The target is a carrier domain-containing protein from Streptomyces, and the binder is a 73-residue minibinder.

Target sequence: MNTPEPAPSDTELRSWLRARVAHYAQLDAAAIDTTATLTTYGLDSVYALILCGDIEDHLGLALEPTVAWDHPTIDALAGHLEETLAQTSPSGESR

Starting binder, the first reference: SIRDELERLRRARERVERWIEDYEERIIEIIESGGSDEEARRRLESLKRNYYFLLATLEVIEVRIRIAEEELN

Every structure and every binding effect described here is computed, and however plausible it looks, none has been measured.

## Mutant 1: position 23

The first change puts proline in place of the binder's Tyr23, on helix 1. In the reference, Tyr23 hydrogen-bonds to the target's Glu64 and packs against its Pro65.

Once the proline variant is adopted, the binder is predicted to bind the target more loosely. Pro23 makes no steady contact with the target, and Phe53 of the binder also loses its contact with Leu49. Proline has neither the hydroxyl nor the aromatic ring of tyrosine, which probably explains the lost contacts. The starting design remains the reference.

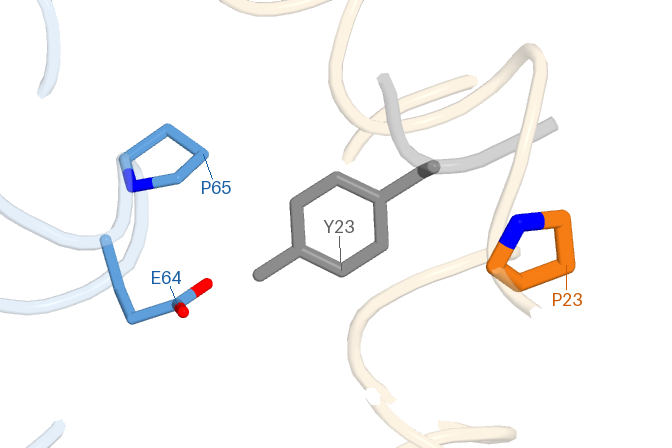
Close-up of proline in place of Tyr23, with the old side chain gray, the new one orange, and target residues Glu64 and Pro65 blue. Throughout, dashed lines are the polar contacts of just the one model drawn; the text counts only contacts that most of the models share.

## Mutant 2: positions 19, 29, 50 and 53

Four changes arrive together: methionine in place of Trp19, tyrosine in place of Glu29, histidine in place of Asn50 and threonine in place of Phe53. Trp19 packs on the target's Leu49, Cys52 and Pro65. Phe53 covers Ser45, Leu49, Thr66 and Trp69, Asn50 rests on Thr66, and Glu29 has no steady contact.

Scored with all four changes. Predicted verdict: a large loss. The model finds no placement it trusts, so the new contacts cannot be read. Threonine is smaller and more polar than phenylalanine, a likely handicap on this largely nonpolar surface, but the four effects cannot be separated. The reference stands.

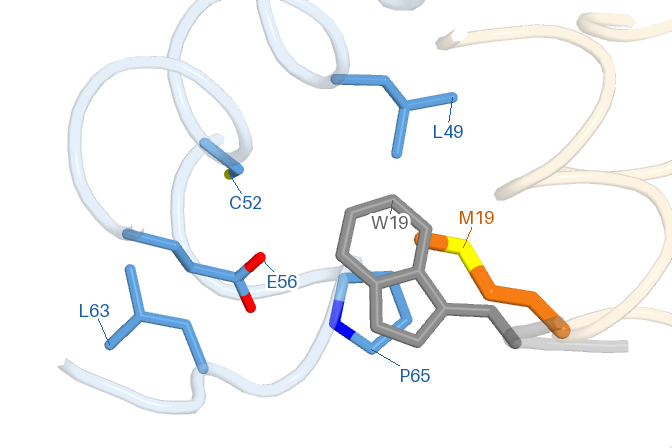
Close-up of methionine in place of Trp19, with target residues Leu49, Cys52, Glu56, Leu63 and Pro65.

## Mutant 3: position 19

Here isoleucine takes the place of Trp19, and nothing else changes. The tryptophan it replaces packs on the target's Leu49, Cys52 and Pro65.

Following this change, the binder–target complex shows badly impaired binding in the prediction. Again the modelled pose is too uncertain to supply contacts. Isoleucine is nonpolar but smaller than tryptophan and has no aromatic ring, so it probably covers less of this patch. Because the change is made alone, the loss belongs to position 19. Trp19 stays in the reference.

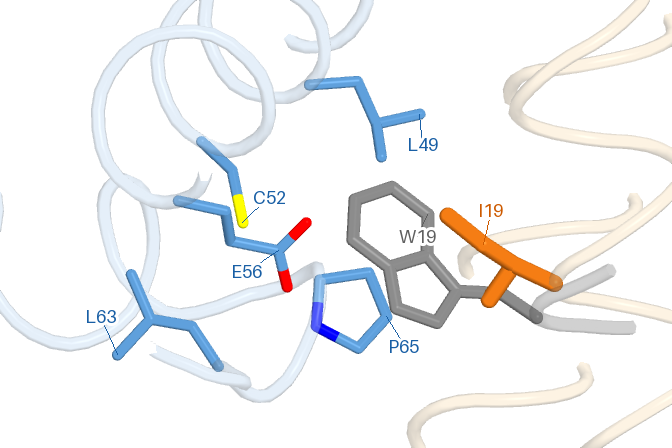
Close-up of isoleucine in place of Trp19, with target residues Leu49, Cys52, Glu56, Leu63 and Pro65.

## Mutant 4: positions 5, 15, 19 and 23

This mutant carries lysine in place of Glu5, glutamine in place of Arg15, phenylalanine in place of Trp19 and methionine in place of Tyr23. On the target, Glu5 hydrogen-bonds to Tyr47, while Arg15 packs on Gly53 and forms salt bridges with Glu56 and Asp57. Trp19 covers Leu49, Cys52 and Pro65, and Tyr23 reaches Glu64 and Pro65.

Carrying these changes, the binder is, in relation to the reference, predicted to be severely impaired in binding. No reliable new contacts emerge. Glutamine is neutral and cannot form arginine's salt bridges, which may contribute, though no single change can be blamed. The starting design is kept.

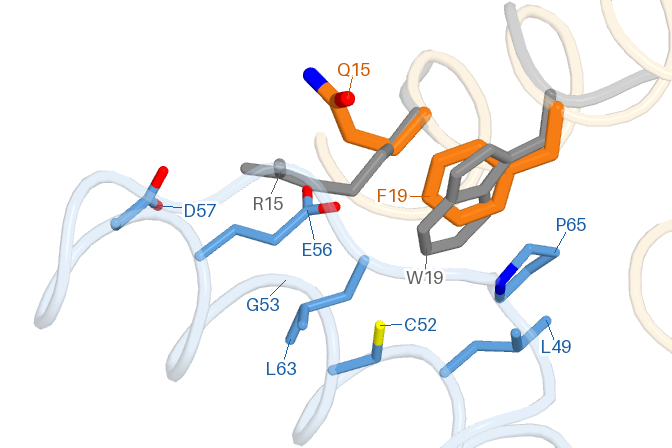
Close-up of phenylalanine in place of Trp19 and glutamine in place of Arg15, laid onto the earlier design's pose, with target residues Leu49, Cys52, Gly53, Glu56, Asp57, Leu63 and Pro65.

## Mutant 5: position 9

Phenylalanine now replaces Leu9 on helix 1. The leucine makes only marginal contact with the target's Val46.

The interaction made by the phenylalanine variant is predicted to gain strength over the reference. Phe9 packs on both Val46 and Tyr47. Elsewhere, Asn50 gains a hydrogen bond to the backbone of Thr66 and Phe53 reaches Pro65, while Tyr23 gives up its hydrogen bond to Glu64. The larger aromatic side chain likely covers more nonpolar surface. Phe9 is carried forward into a new reference.

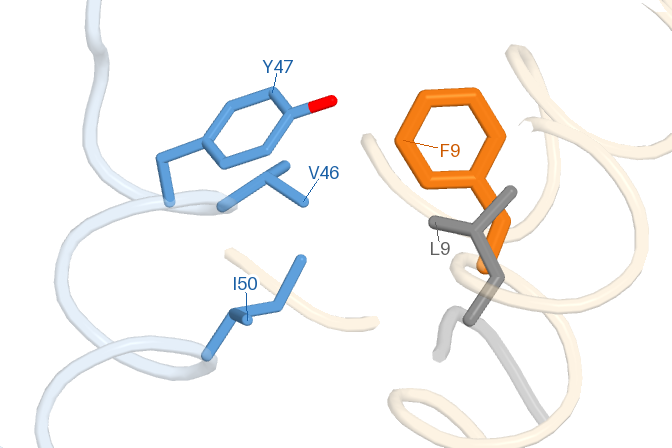
Close-up of phenylalanine in place of Leu9, with target residues Val46, Tyr47 and Ile50.

## Mutant 6: position 8

The next change is tyrosine in place of Arg8, one residue before Phe9. In the current reference, Arg8 hydrogen-bonds to the target's Tyr47 and packs on Ile50.

With tyrosine in place, binding to the target is predicted to be far weaker than for the reference. Tyr8 turns to other target residues, hydrogen-bonding to Arg20 and His23 and packing on His23 and Tyr24. The binder's Arg15 exchanges its salt bridge with Glu56 for one with Asp54, and Arg49 loses its salt bridge with Asp70. The likely problem is that Tyr8 abandons Tyr47 and Ile50. Arg8 stays.

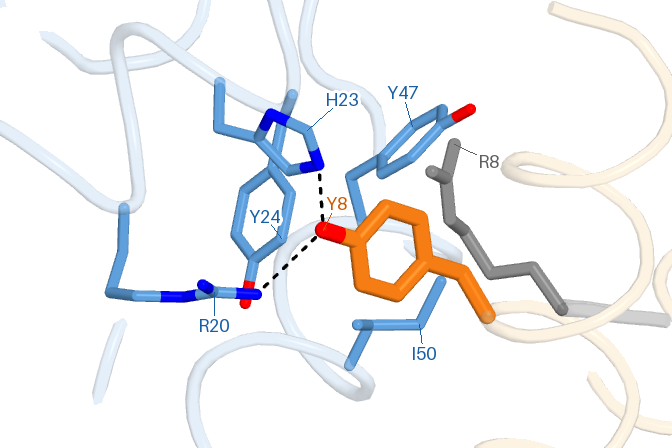
Close-up of tyrosine in place of Arg8, with target residues Arg20, His23, Tyr24, Tyr47 and Ile50.

## Mutant 7: position 57

On helix 2, leucine replaces Thr57. The threonine hydrogen-bonds to the target's Ser45 and packs on Ser45, Val46 and Leu49.

Once the leucine variant is adopted, the binder is predicted to bind the target much more loosely. Leu57 still packs on Ser45 and Leu49, but its contact with Val46 and the hydrogen bond are gone. Glu5 gains a hydrogen bond to Tyr47, yet Arg49 loses its salt bridge with Asp70. Leucine has no hydroxyl to bond with Ser45, a plausible part of the cost. Thr57 remains in the reference.

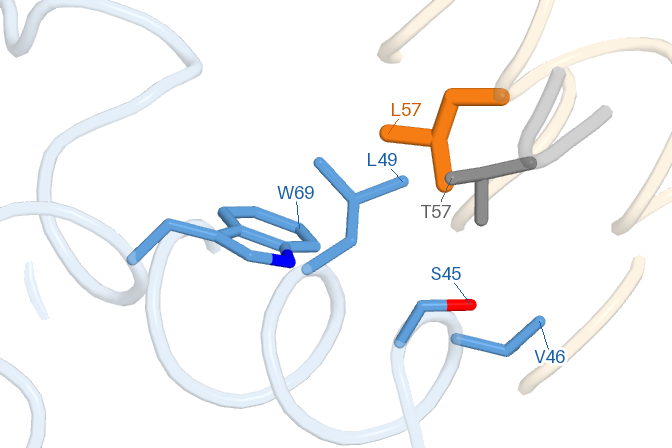
Close-up of leucine in place of Thr57, with target residues Ser45, Val46, Leu49 and Trp69.

## Mutant 8: positions 9, 19, 53 and 61

Arginine replaces Phe9, phenylalanine replaces Trp19, histidine replaces Phe53 and proline replaces Ile61. Phe9 packs on the target's Val46 and Tyr47, and Trp19 on Leu49, Cys52 and Pro65. Phe53 spans Ser45, Leu49, Pro65, Thr66 and Trp69, while Ile61 touches Val46.

Scored with these four changes. Predicted verdict: a large loss. The contacts cannot be read with confidence. Proline tends to disrupt helices, so it may disturb helix 2, but the combination hides each change's share. The reference is unchanged.

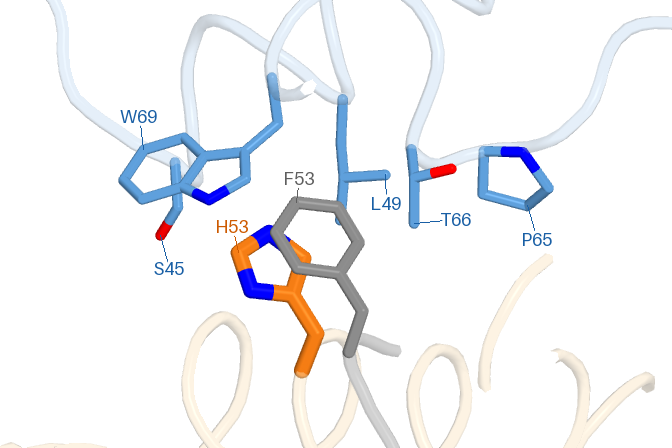
Close-up of histidine in place of Phe53, laid onto the earlier design's pose, with target residues Ser45, Leu49, Pro65, Thr66 and Trp69.

## Mutant 9: positions 9 and 64

This pair puts isoleucine in place of Phe9 and tyrosine in place of Arg64. Phe9 packs on the target's Val46 and Tyr47, and Arg64 forms a salt bridge with Asp44.

Following the two changes, the complex shows impaired binding in the prediction. Ile9 makes no steady contact. Tyr64 hydrogen-bonds to Asp44 and packs on Asp44 and Val46, but Asn50 loses its hydrogen bonds to Glu64 and the Thr66 backbone. The smaller, non-aromatic isoleucine probably reaches the target less well, although the pair cannot be divided. Phe9 and Arg64 are retained.

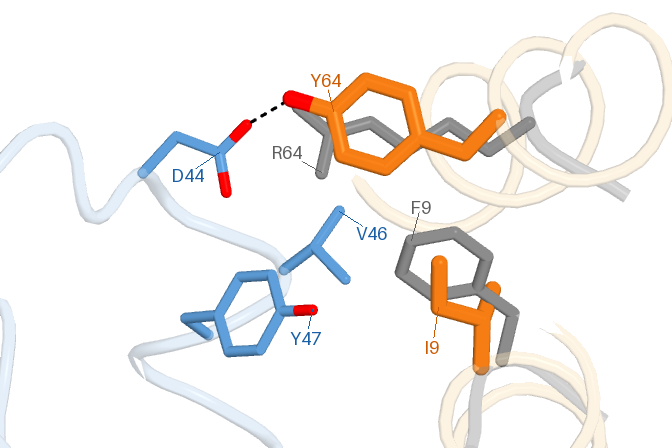
Close-up of tyrosine in place of Arg64 and isoleucine in place of Phe9, with target residues Asp44, Val46 and Tyr47.

## Mutant 10: positions 8, 9, 15 and 53

The changes are tryptophan in place of Arg8, tyrosine in place of Phe9, glutamate in place of Arg15 and methionine in place of Phe53. Arg8 and Phe9 both contact the target's Tyr47, with Arg8 also on Ile50 and Phe9 on Val46. Arg15 pairs with Glu56 and Asp57, and Phe53 packs across Ser45, Leu49, Pro65, Thr66 and Trp69.

Carrying all four, the binder is predicted to be severely impaired relative to the reference. Its placement is uncertain. Glutamate puts a negative charge where the target is already acidic, so repulsion is a likely contributor, not a proven sole cause. None of the changes is kept.

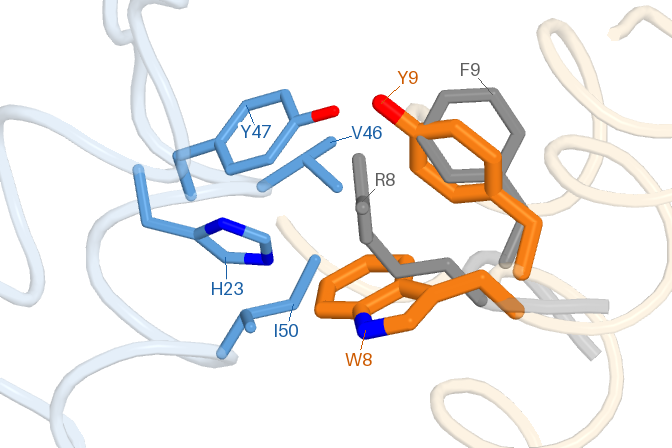
Close-up of tryptophan in place of Arg8 and tyrosine in place of Phe9, laid onto the earlier design's pose, with target residues His23, Val46, Tyr47 and Ile50.

## Mutant 11: position 23

Methionine replaces Tyr23, this time alone. In the current reference, the tyrosine packs on the target's Pro65.

The interaction made by the methionine variant is predicted to lose strength against the reference. Met23 still packs on Pro65, and the binder's Arg26 gains a salt bridge with Glu64. However, Asn50 loses its hydrogen bonds to Glu64 and the Thr66 backbone, and Arg49 its salt bridge with Asp70. These lost polar contacts may outweigh the gain. Tyr23 stays.

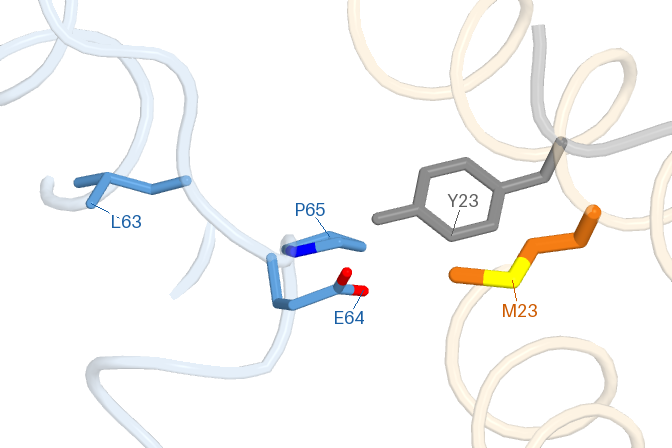
Close-up of methionine in place of Tyr23, with target residues Leu63, Glu64 and Pro65.

## Mutant 12: positions 19, 50, 53 and 64

Tyrosine replaces Trp19, isoleucine replaces Asn50, proline replaces Phe53 and leucine replaces Arg64. Trp19 and Phe53 both pack on the target's Leu49 and Pro65, among other residues. Asn50 hydrogen-bonds to Glu64 and Thr66, and Arg64 forms a salt bridge with Asp44.

With these changes in place, binding is predicted to be far weaker than for the reference. No dependable contacts can be assigned. Uncharged leucine cannot replace arginine's salt bridge, one possible cost among four. The reference carries on unaltered.

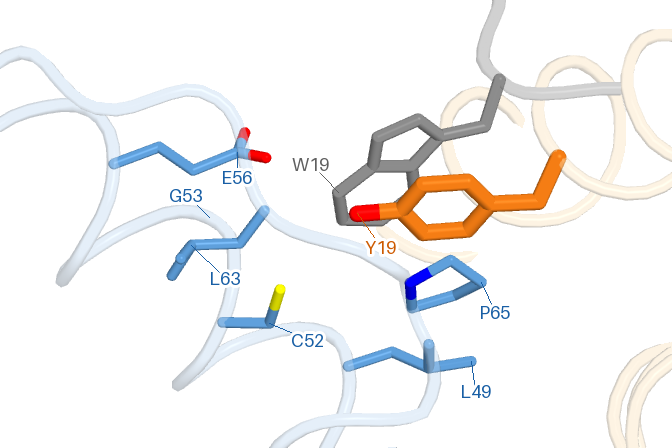
Close-up of tyrosine in place of Trp19, with target residues Leu49, Cys52, Gly53, Glu56, Leu63 and Pro65.

## Mutant 13: positions 7 and 12

Alanine replaces Glu7 and isoleucine replaces Ala12, both on helix 1. Glu7 has no steady contact with the target, while Ala12 packs on Ile50.

Once both changes are adopted, the binder is predicted to bind the target more tightly. Ile12 packs on Leu49 as well as Ile50, Ala7 still touches nothing steadily, and Asn50 gains packing on Thr66. The larger nonpolar side chain at position 12 probably helps, though the pair was not tested separately. Both changes enter the new reference.

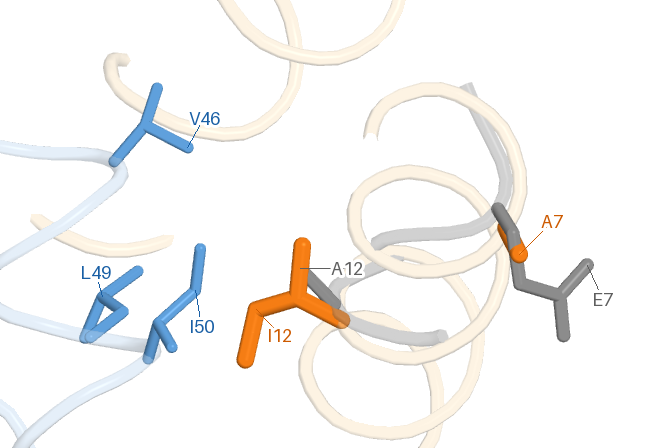
Close-up of isoleucine in place of Ala12 and alanine in place of Glu7, with target residues Val46, Leu49 and Ile50.

## Mutant 14: positions 12, 15, 53 and 54

This mutant has arginine in place of Ile12, asparagine in place of Arg15, leucine in place of Phe53 and histidine in place of Leu54. Ile12 packs on the target's Leu49 and Ile50, and Leu54 on Leu49 and Pro65. Arg15 pairs with Glu56 and Asp57, while Phe53 spans Ser45 to Trp69.

Scored with the four changes. Predicted verdict: a large loss. The model offers no trustworthy pose. A charged arginine beside Leu49 and Ile50 is a likely mismatch, but its separate effect is unknown. All four original residues remain.

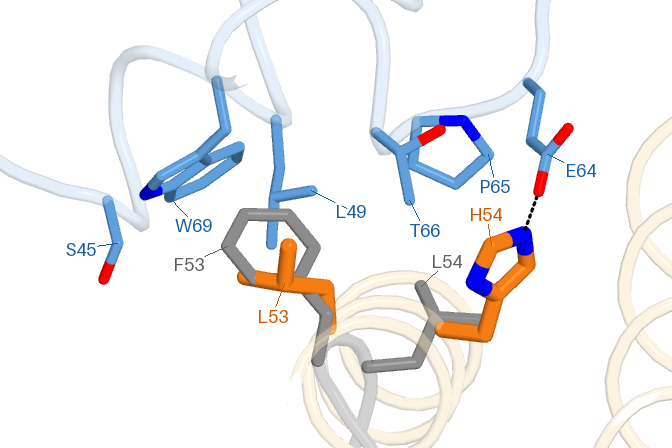
Close-up of leucine in place of Phe53 and histidine in place of Leu54, with target residues Ser45, Leu49, Glu64, Pro65, Thr66 and Trp69.

## Mutant 15: positions 19, 23, 49 and 50

Phenylalanine replaces Trp19, leucine replaces Tyr23, threonine replaces Arg49 and phenylalanine replaces Asn50. Trp19 and Tyr23 both pack on the target's Pro65. Arg49 hydrogen-bonds to Thr66 and forms a salt bridge with Asp70, while Asn50 hydrogen-bonds to Glu64 and Thr66.

Following these changes, the complex shows severely impaired binding in the prediction. Its contacts remain unresolved. Neutral threonine cannot keep arginine's salt bridge, which may add to the loss, but the changes are confounded. The reference holds.

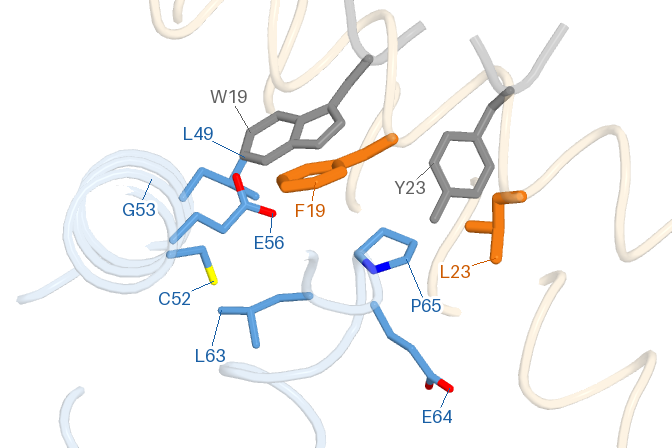
Close-up of phenylalanine in place of Trp19 and leucine in place of Tyr23, with target residues Leu49, Cys52, Gly53, Glu56, Leu63, Glu64 and Pro65.

## Mutant 16: positions 8, 32, 50 and 60

Leucine replaces Arg8, alanine replaces Glu32, threonine replaces Asn50 and aspartate replaces Val60. Arg8 hydrogen-bonds to the target's Tyr47 and packs on Ile50. Asn50 hydrogen-bonds to Glu64 and Thr66 and packs on Pro65 and Thr66. Val60 packs on Val46, and Glu32 has no steady contact.

Carrying these changes, the binder is predicted to be improved in binding relative to the reference. Leu8 packs on Tyr47 and Ile50, Thr50 keeps only Thr66, and Asp60 still touches Val46. Tyr23 regains its hydrogen bond to Glu64 and Arg26 gains a salt bridge with it, while Arg49 loses its salt bridge with Asp70. Nonpolar leucine plausibly suits Ile50, but the contacts do not show which change matters most. All four are carried forward.

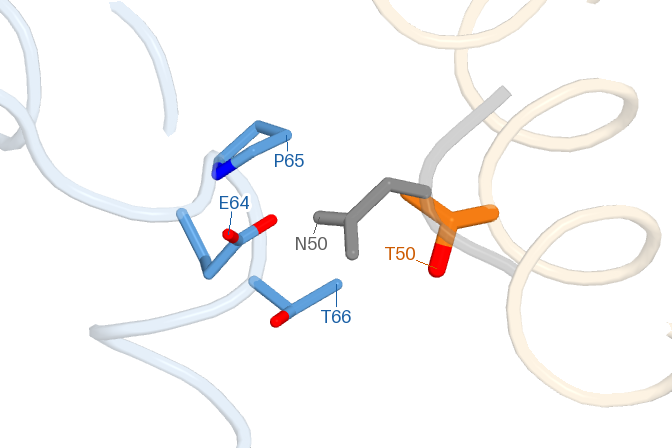
Close-up of threonine in place of Asn50, with target residues Glu64, Pro65 and Thr66.

## The final design

This last mutant is the overall best, predicted to bind far better than the starting design. It combines Ala7, Leu8, Phe9, Ile12, Ala32, Thr50 and Asp60.

Final binder sequence: SIRDELALFRRIRERVERWIEDYEERIIEIIASGGSDEEARRRLESLKRTYYFLLATLEDIEVRIRIAEEELN

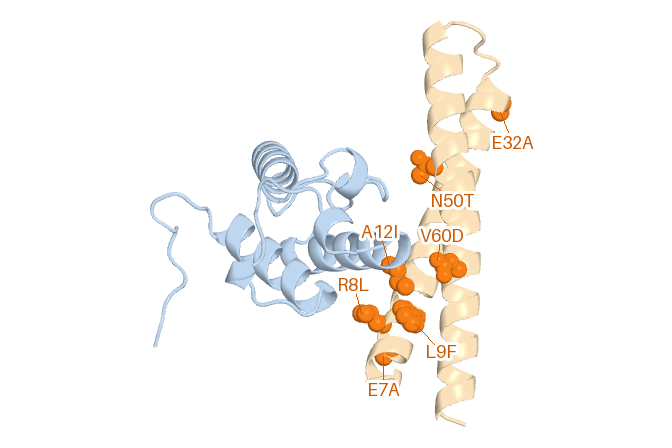
The whole final complex, with the target pale blue, the binder pale orange, and the side chains that differ from the start shown as orange spheres.

## What this target wants from a binder

The predictions favor a nonpolar face on helix 1 against the target's Val46, Tyr47, Leu49 and Ile50. Phenylalanine at position 9 has the clearest support, having improved the design alone. Leucine at 8 and isoleucine at 12 fit the same pattern, but each arrived with other changes. Tyrosine at 8 is best avoided.

Position 19 calls for tryptophan over Leu49, Cys52 and Pro65: isoleucine fails alone, and methionine, phenylalanine and tyrosine appear only in failing combinations. Tyrosine is favored at 23, beside Glu64 and Pro65, over proline or methionine. On helix 2, threonine at 57 is clearly preferred to leucine. Phenylalanine at 53 looks valuable across Ser45, Leu49 and Trp69, though its replacements were never tested alone.

Around this nonpolar core, arginines at 15 and 64 match the acidic Glu56, Asp57 and Asp44. Keeping them is sensible, but their individual worth is unproven. Threonine at 50 and aspartate at 60 are acceptable within the final combination, not established improvements by themselves. The predictions advise against shrinking the large aromatic contacts. Placing acidic side chains against the target's acidic patch, or proline within the binding helices, also looks unwise, though much of that evidence comes from combined changes.